# Nanobody design against a DUF1499 domain-containing protein

The binder covers a stretch of β-sheet and its neighbouring loops on a DUF1499 domain-containing protein from Actinomycetes. This surface mixes small hydrophobic side chains and a tryptophan with acidic and basic residues. All structures and binding effects here are computed, not measured.

Target sequence (possibly one domain of the protein): MGLFASNGTLEKSYSDDVDAVRTAITEHCREQGHHLGSVSQDQMRFEVSTKRTAMNWGTAVVLTLTPTGSGTNVVIDYDNVDGSPRALMDGRKNTKTITKFVDGLSATLHG

Starting nanobody (VHH): QVQLVESGGGLVQPGGSLRLSCAASGSISSIWLMGWYRQAPGEQRESVASMFSDGEIKYADSVKGRFTISRDNAKNTVALQMNSLKPEDTAVYYCHAIQLAGGKVHKYWGQGTQVTVSS

Here is the predicted structure of the unmutated complex.
Amino acid sequence: MGLFASNGTLEKSYSDDVDAVRTAITEHCREQGHHLGSVSQDQMRFEVSTKRTAMNWGTAVVLTLTPTGSGTNVVIDYDNVDGSPRALMDGRKNTKTITKFVDGLSATLHG
Amino acid sequence: QVQLVESGGGLVQPGGSLRLSCAASGSISSIWLMGWYRQAPGEQRESVASMFSDGEIKYADSVKGRFTISRDNAKNTVALQMNSLKPEDTAVYYCHAIQLAGGKVHKYWGQGTQVTVSS
Repeated sequence: MGLFASNGTLEKSYSDDVDAVRTAITEHCREQGHHLGSVSQDQMRFEVSTKRTAMNWGTAVVLTLTPTGSGTNVVIDYDNVDGSPRALMDGRKNTKTITKFVDGLSATLHG
Repeated sequence: QVQLVESGGGLVQPGGSLRLSCAASGSISSIWLMGWYRQAPGEQRESVASMFSDGEIKYADSVKGRFTISRDNAKNTVALQMNSLKPEDTAVYYCHAIQLAGGKVHKYWGQGTQVTVSS
């Protein structure tokens, strides 16, 4: 994990069905102020831009849902825009933002 | 699948101005961000300015008030107007784009254009 790494892929399995996961993505984005962009025609791919601030230029996120026999698998591809000076990066990896996003999604499903 | 071509770099005296341009071609319909990064010798690449697809603009603090990013939608180009240039602005400037396509986030870089601010 390098100091300049801004992108990655995560995979998360939920016991919830695809409709529940879709609703949670929409609600989580609404609650947190993230922008929900394009949704694929089959409603299995969601493009999200996380909220931007002065020090966080946001993260581009693509979530791909696949139904499973026991719920839904979500593949999460992301790239974080680095707006901070490089000297401030060593304790503030891009994974913090995407981890918070994923944790919030999981909480929306179970809260 | 997206190609970025920069132009406009050069040698300029302190206090001078330069205008960089970056043209995007290829499958450009889903570009989420276009912007500029720079890298000075011995340093890590750093963000300079970005324009997001919703029209929002972000600048690094070090260039705010001196640099202006703009877009020509007809030509699918972004430009960086650099005024009041300082020796510390000397770097290779890279055009950068992020595209959301095919279930993935794609990142593109130009080959870079040298900007040198020296007496």

Numbering is sequential along each chain and follows no antibody scheme. Every change is in the binder, and each mutant is built on and compared with the parent, the best design so far.

## 1. L33K/F52M/G103S

L33K/F52M/G103S produces much weaker predicted binding, with no reliable pose. In the parent, CDR1 Leu33 and CDR2 Phe52 both lie against target Val81, and Phe52 also meets target Arg52 and Trp57. CDR3 Gly103 only grazes the target. Adding a charge and removing a ring may spoil this largely hydrophobic cluster. The parent stays.

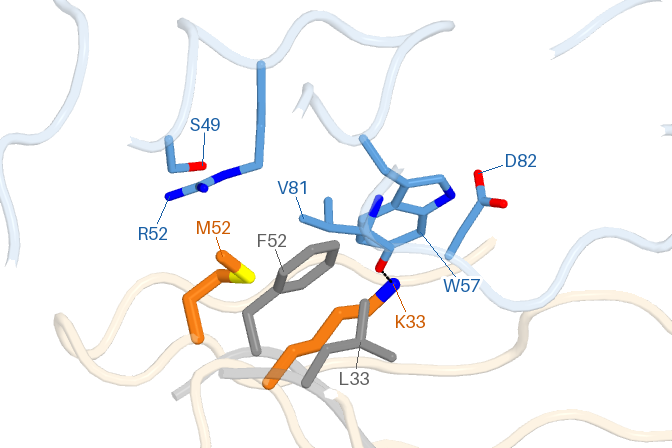
F52M and L33K near target Arg52, Trp57 and Val81, with old side chains gray, new ones orange and target residues blue. Each close-up shows one of several predicted models, with close polar atoms joined by dashes; the text follows the consensus of the predictions, so the two can differ.

## 2. L33N/L100F/K107R

Introducing L33N/L100F/K107R greatly raises predicted affinity. Asn33 keeps the contact with target Val81. In CDR3, Leu100 reaches target Glu47 and Val62, whereas Phe100 also covers Ala60 and Val61, as suits a broad ring on a sheet. Arg107 retains lysine's hydrogen bond to target Ser6 and salt bridge to Asp79, and adds a hydrogen bond to the Asn80 backbone. Either gain could contribute, and all three changes carry forward.

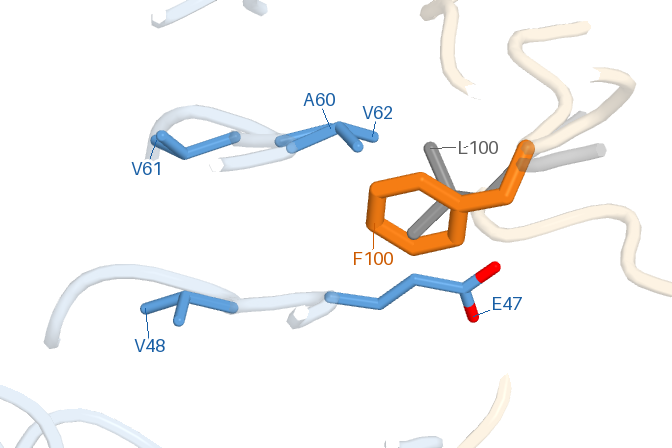
L100F beside target Glu47, Ala60, Val61 and Val62.

## 3. S50D/K58R/F100L

Per the model, S50D/K58R/F100L impairs recognition of the target. CDR2 Asp50 and Arg58 preserve their predecessors' contacts with target Trp57, and Arg58 still bonds to the Thr53 backbone. Leu100, however, gives up target Ala60 and Val61. This supports a role for the ring, although binder Glu56 and Lys104 also lose packing against target Arg52 and Asp77, respectively. The parent is kept.

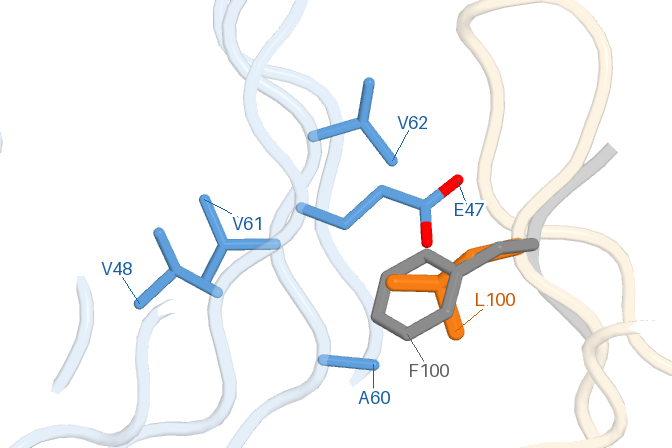
F100L with target Glu47, Ala60, Val61 and Val62.

## 4. F52Y/Y59D

The F52Y/Y59D mutant is predicted to be a far weaker binder than the parent, and its placement is uncertain. Tyrosine adds a hydroxyl where binder Phe52 sits among target Arg52, Trp57 and Val81, possibly without room or a bonding partner. CDR2 Tyr59 only brushes target Trp57, but replacing it with aspartate could disturb the nanobody itself. Neither change is retained.

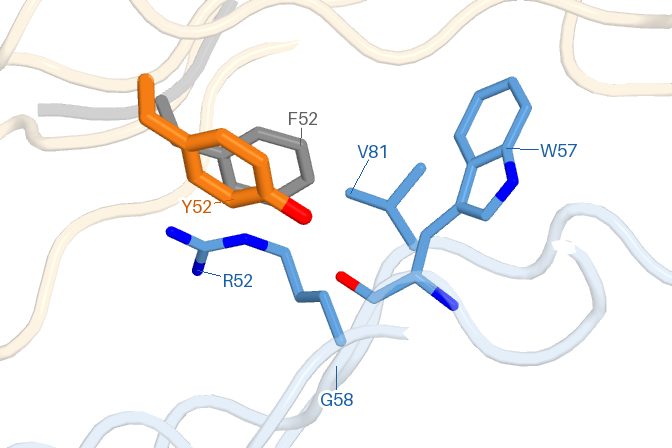
F52Y, overlaid on the parent's pose, near target Arg52, Trp57 and Val81.

## 5. H96R/I98H

The H96R/I98H mutant binds much worse in the prediction. In CDR3, position 96 has no consistent target contact as either residue. Ile98 skims target Ala60 and Val81, whereas His98 rests against Asp79. The pose shifts: binder Trp32 loses its hydrogen bond to target Ser49 and its contact with Thr59, and framework Ser47 loses its bond to the target Asp82 backbone. The new contact apparently cannot compensate, so the parent stands.

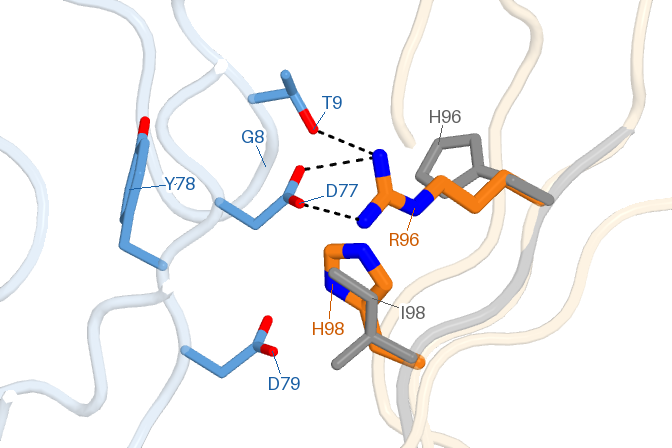
I98H and H96R near target Asp77, Tyr78 and Asp79, with the old binder overlaid on the new pose.

## 6. S50T/E56R/V105I

Judged against the parent, S50T/E56R/V105I sharply diminishes predicted binding and leaves no dependable pose. CDR2 Glu56 forms a salt bridge with target Arg52, so arginine there probably turns attraction into repulsion. The other changes enlarge side chains already in contact: Ser50 against target Trp57, and CDR3 Val105 against target Ala60, Val61, Tyr78 and Asp79. Crowding may add to the cost. All are discarded.

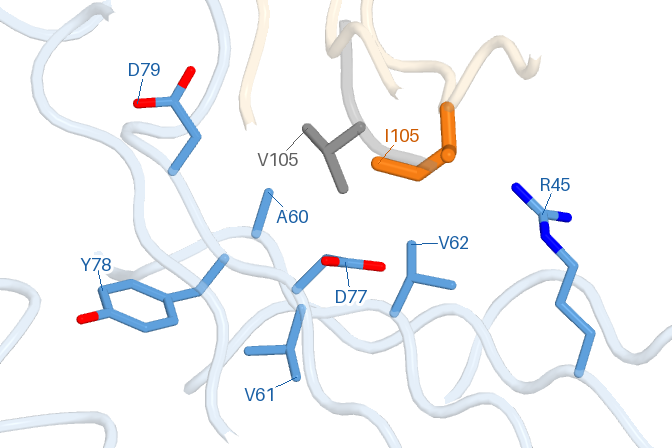
V105I among target Ala60, Val61, Tyr78 and Asp79.

## 7. N33Y/F52Y/I98Q

What N33Y/F52Y/I98Q produces is a large drop in predicted binding, without a settled pose. Binder Asn33 and Phe52 contact target Val81, and Ile98 lies at its edge. Extra bulk at 33 and new polar groups at 52 and 98 may fit poorly around this valine. F52Y again appears in a weaker mutant, though never alone. The parent remains.

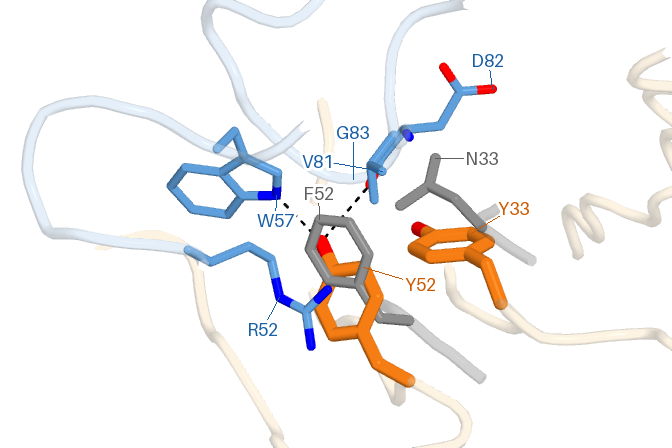
F52Y and N33Y around target Trp57, Val81 and Asp82.

## 8. K104R/H106L

Introducing K104R/H106L raises the computed affinity. CDR3 Lys104 simply lies against target Asp77, while Arg104 forms a salt bridge with it, plausibly because its broad guanidinium group reaches the carboxylate more readily. Neither histidine nor leucine at 106 contacts the target consistently. The bridge is the likelier explanation, though an indirect effect of Leu106 is possible. This mutant becomes the parent.

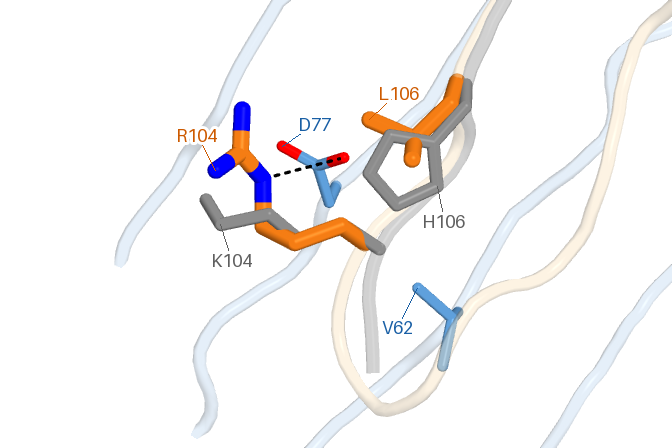
K104R and H106L with target Val62 and Asp77.

## 9. F52S/D54N/G102Y

Per the model, F52S/D54N/G102Y severely impairs recognition, and no trustworthy pose emerges. Ser52 removes the ring that meets target Arg52, Trp57 and Val81. Asn54 removes the charge behind CDR2 Asp54's salt bridge to target Arg52. Tyr102 adds bulk to CDR3 where glycine just skirts target Arg45 and Val62. Any of these could be costly, and none is kept.

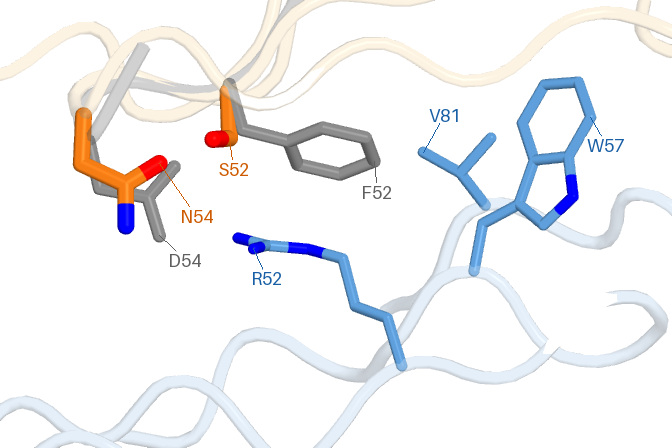
F52S and D54N, overlaid on the parent's pose, beside target Arg52, Trp57 and Val81.

## 10. D54S/I98V/R107Y

The D54S/I98V/R107Y mutant is expected to be a much weaker binder than the parent, and cannot be placed reliably. Serine cannot reproduce binder Asp54's salt bridge to target Arg52, nor tyrosine Arg107's bridge to target Asp79. Arg107's hydrogen bonds to target Ser6 and Asn80 are also at risk, and Val98 shortens a side chain touching Asn80. Losing charge pairs in both loops is a plausible cause. The parent stays.

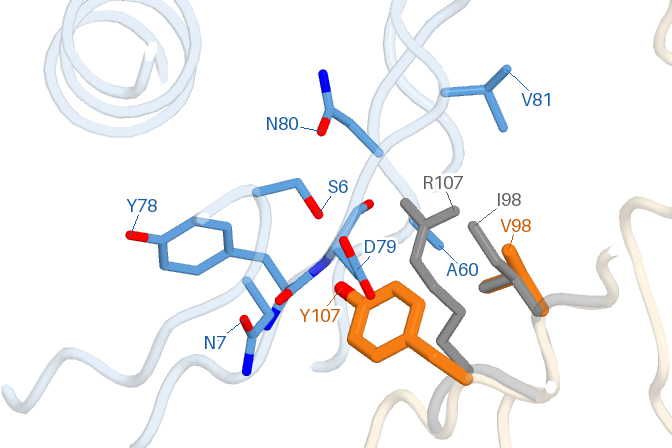
R107Y and I98V, overlaid on the parent's pose, near target Ser6, Asp79 and Asn80.

## 11. N33D/G103A

The N33D/G103A mutant is modelled to bind far worse. Asp33 loosens asparagine's contact with target Val81 and brings a negative charge near target Asp82, which may repel it. Ala103, like glycine, only grazes target Thr64 and Asp77. Contacts rearrange elsewhere: binder Trp32 leaves target Gly58 and Thr59, and binder Ser47 switches its hydrogen bond from the target Asp82 backbone to Gly83. Binder Asp54 and His96 gain contacts with target His35 and Asp82, respectively, apparently too little to compensate. Both changes are dropped.

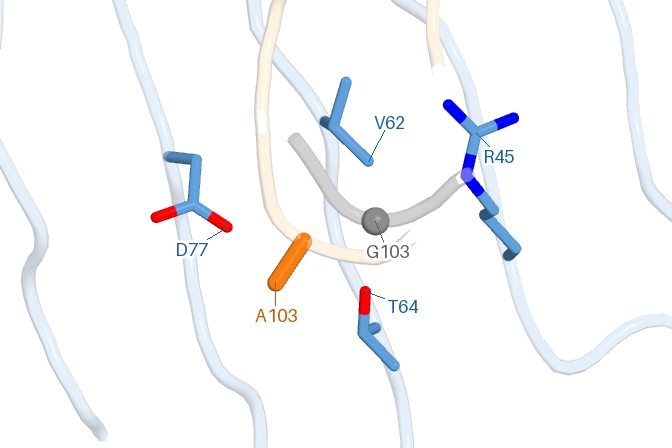
G103A near target Arg45, Val62, Thr64 and Asp77.

## 12. S50T/Y59T/F100Y

Relative to the parent, S50T/Y59T/F100Y confers greatly diminished predicted binding, with the pose unresolved. Thr50 adds a branch where serine meets target Trp57, and Thr59 removes a ring on that tryptophan's fringe. Tyr100 adds a hydroxyl to the ring covering target Glu47 and Ala60 through Val62. These may be close fits, but the contacts do not reveal which change matters. The parent is unchanged.

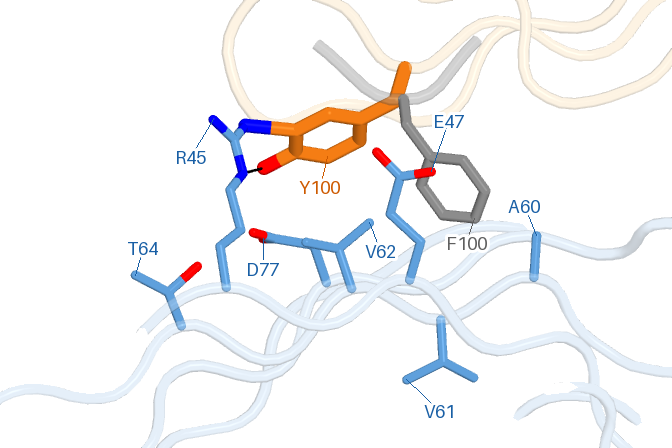
F100Y beside target Glu47, Ala60, Val61 and Val62.

## 13. K58E/Y59H/R104W

K58E/Y59H/R104W yields much weaker computed binding and no credible pose. Binder Lys58 lies along target Trp57, where a long, positive side chain probably suits the aromatic ring better than glutamate does. His59 alters a marginal contact with the same tryptophan, and Trp104 cannot form the salt bridge to target Asp77. None of these carries forward.

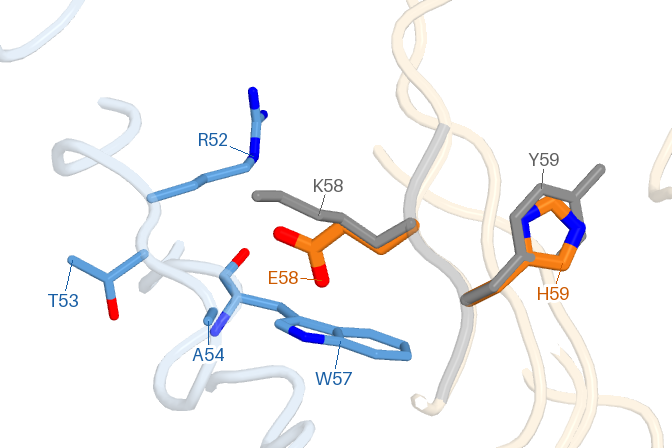
K58E and Y59H, overlaid on the parent's pose, near target Arg52, Thr53 and Trp57.

## 14. F100K/R104Y

Introducing F100K/R104Y steeply lowers predicted affinity, leaving the binder's position uncertain. Lys100 could in principle pair with target Glu47, but it replaces a ring over the hydrophobic target Ala60 and Val62 with a flexible, charged chain. Tyr104 forfeits the salt bridge to target Asp77. Both changes probably undo useful CDR3 contacts, and the parent is retained.

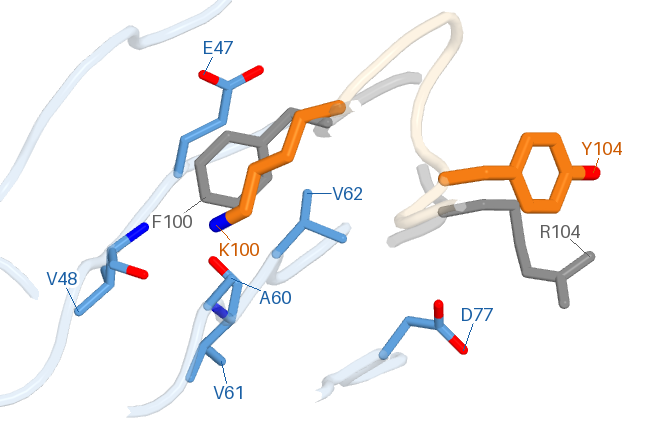
F100K and R104Y, overlaid on the parent's pose, with target Glu47, Ala60, Val62 and Asp77.

## 15. S30G/W32F/G103S

Per the model, S30G/W32F/G103S enhances recognition. CDR1 position 30 has no regular target contact before or after, and Ser103 remains as peripheral as glycine. Phe32 still rests on target Ser49 and Ala60, but lacks tryptophan's hydrogen bond to Ser49 and contacts with Gly58 and Thr59.

Framework Tyr37 now hydrogen-bonds to the backbone of target Val81 and Gly83 and touches Ser84. Meanwhile, binder Glu43 loses a salt bridge to target Arg86, Ser47 its bond to the target Asp82 backbone, and Phe52 its contact with target Trp57. The smaller ring at 32 may let the binder settle differently, although no mutant isolates it. All three changes are adopted, including G103S, which also appears in mutant 1.

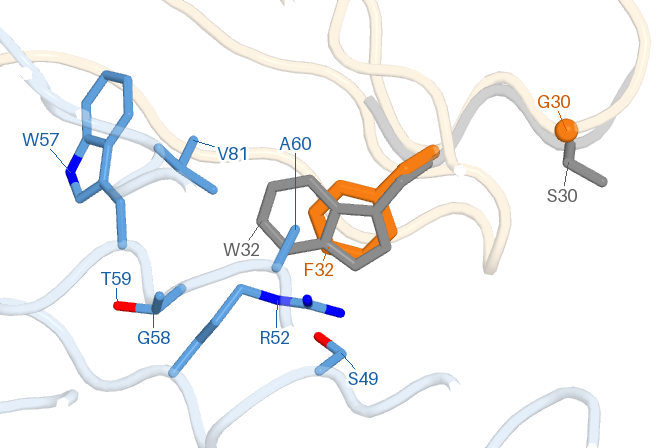
W32F and S30G with target Ser49, Gly58, Thr59 and Ala60.

## 16. N33I/K58E

The N33I/K58E mutant is predicted to be far weaker than the parent, with no convincing pose. Binder Asn33 now only brushes target Val81, and branched isoleucine may not fit there. Lys58 lies against target Arg52 and Trp57 and hydrogen-bonds to the Thr53 backbone. Glutamate cannot donate such a bond, which may outweigh any attraction to Arg52. The parent stays.

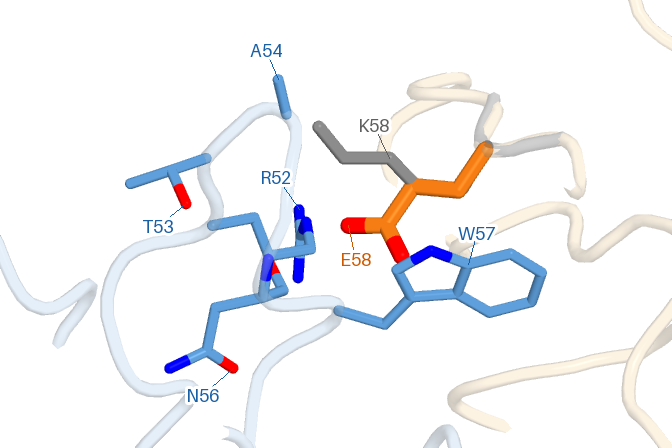
K58E, overlaid on the parent's pose, near target Arg52, Thr53 and Trp57.

## What this target wants from a binder

The best design is mutant 15, which carries S30G/W32F/L33N/L100F/G103S/K104R/H106L/K107R. It has a confidently modelled interface and far stronger predicted binding than the starting nanobody.

Final sequence: QVQLVESGGGLVQPGGSLRLSCAASGSISGIFNMGWYRQAPGEQRESVASMFSDGEIKYADSVKGRFTISRDNAKNTVALQMNSLKPEDTAVYYCHAIQFAGSRVLRYWGQGTQVTVSS

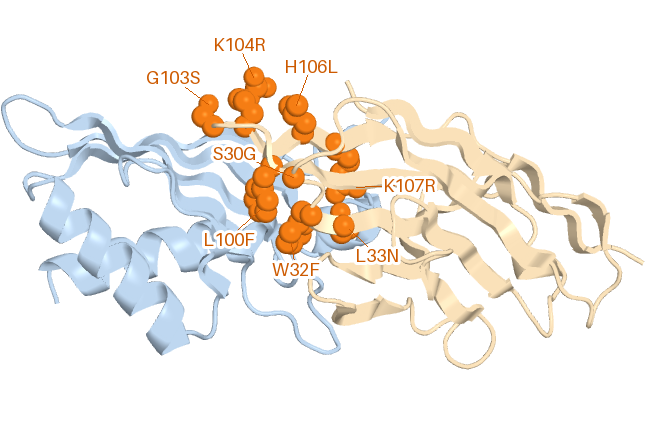
The whole final complex, with the target pale blue, the binder pale orange and side chains that differ from the start as orange spheres.

In CDR3, the predictions favor phenylalanine at 100 and valine at 105 over the sheet around target Ala60 and Val62, with arginines at 104 and 107 pairing with target Asp77 and Asp79. Ile98 adds hydrophobic contact with target Val81.

In CDR2, they favor Phe52 against target Arg52 and Val81, acidic residues at 54 and 56 for Arg52, and a small Ser50 and positive Lys58 beside target Trp57. Phe32 covers target Ser49 and Ala60, while framework Tyr37 and Ser47 supply hydrogen bonds to the target loop from Val81 to Gly83.

The predictions argue against breaking the CDR2 and CDR3 charge pairs, placing glutamate at 58, putting charge or bulk at 33, or replacing Phe52 or Phe100, even with tyrosine. Because every mutant combines changes, these preferences for individual positions remain inferences.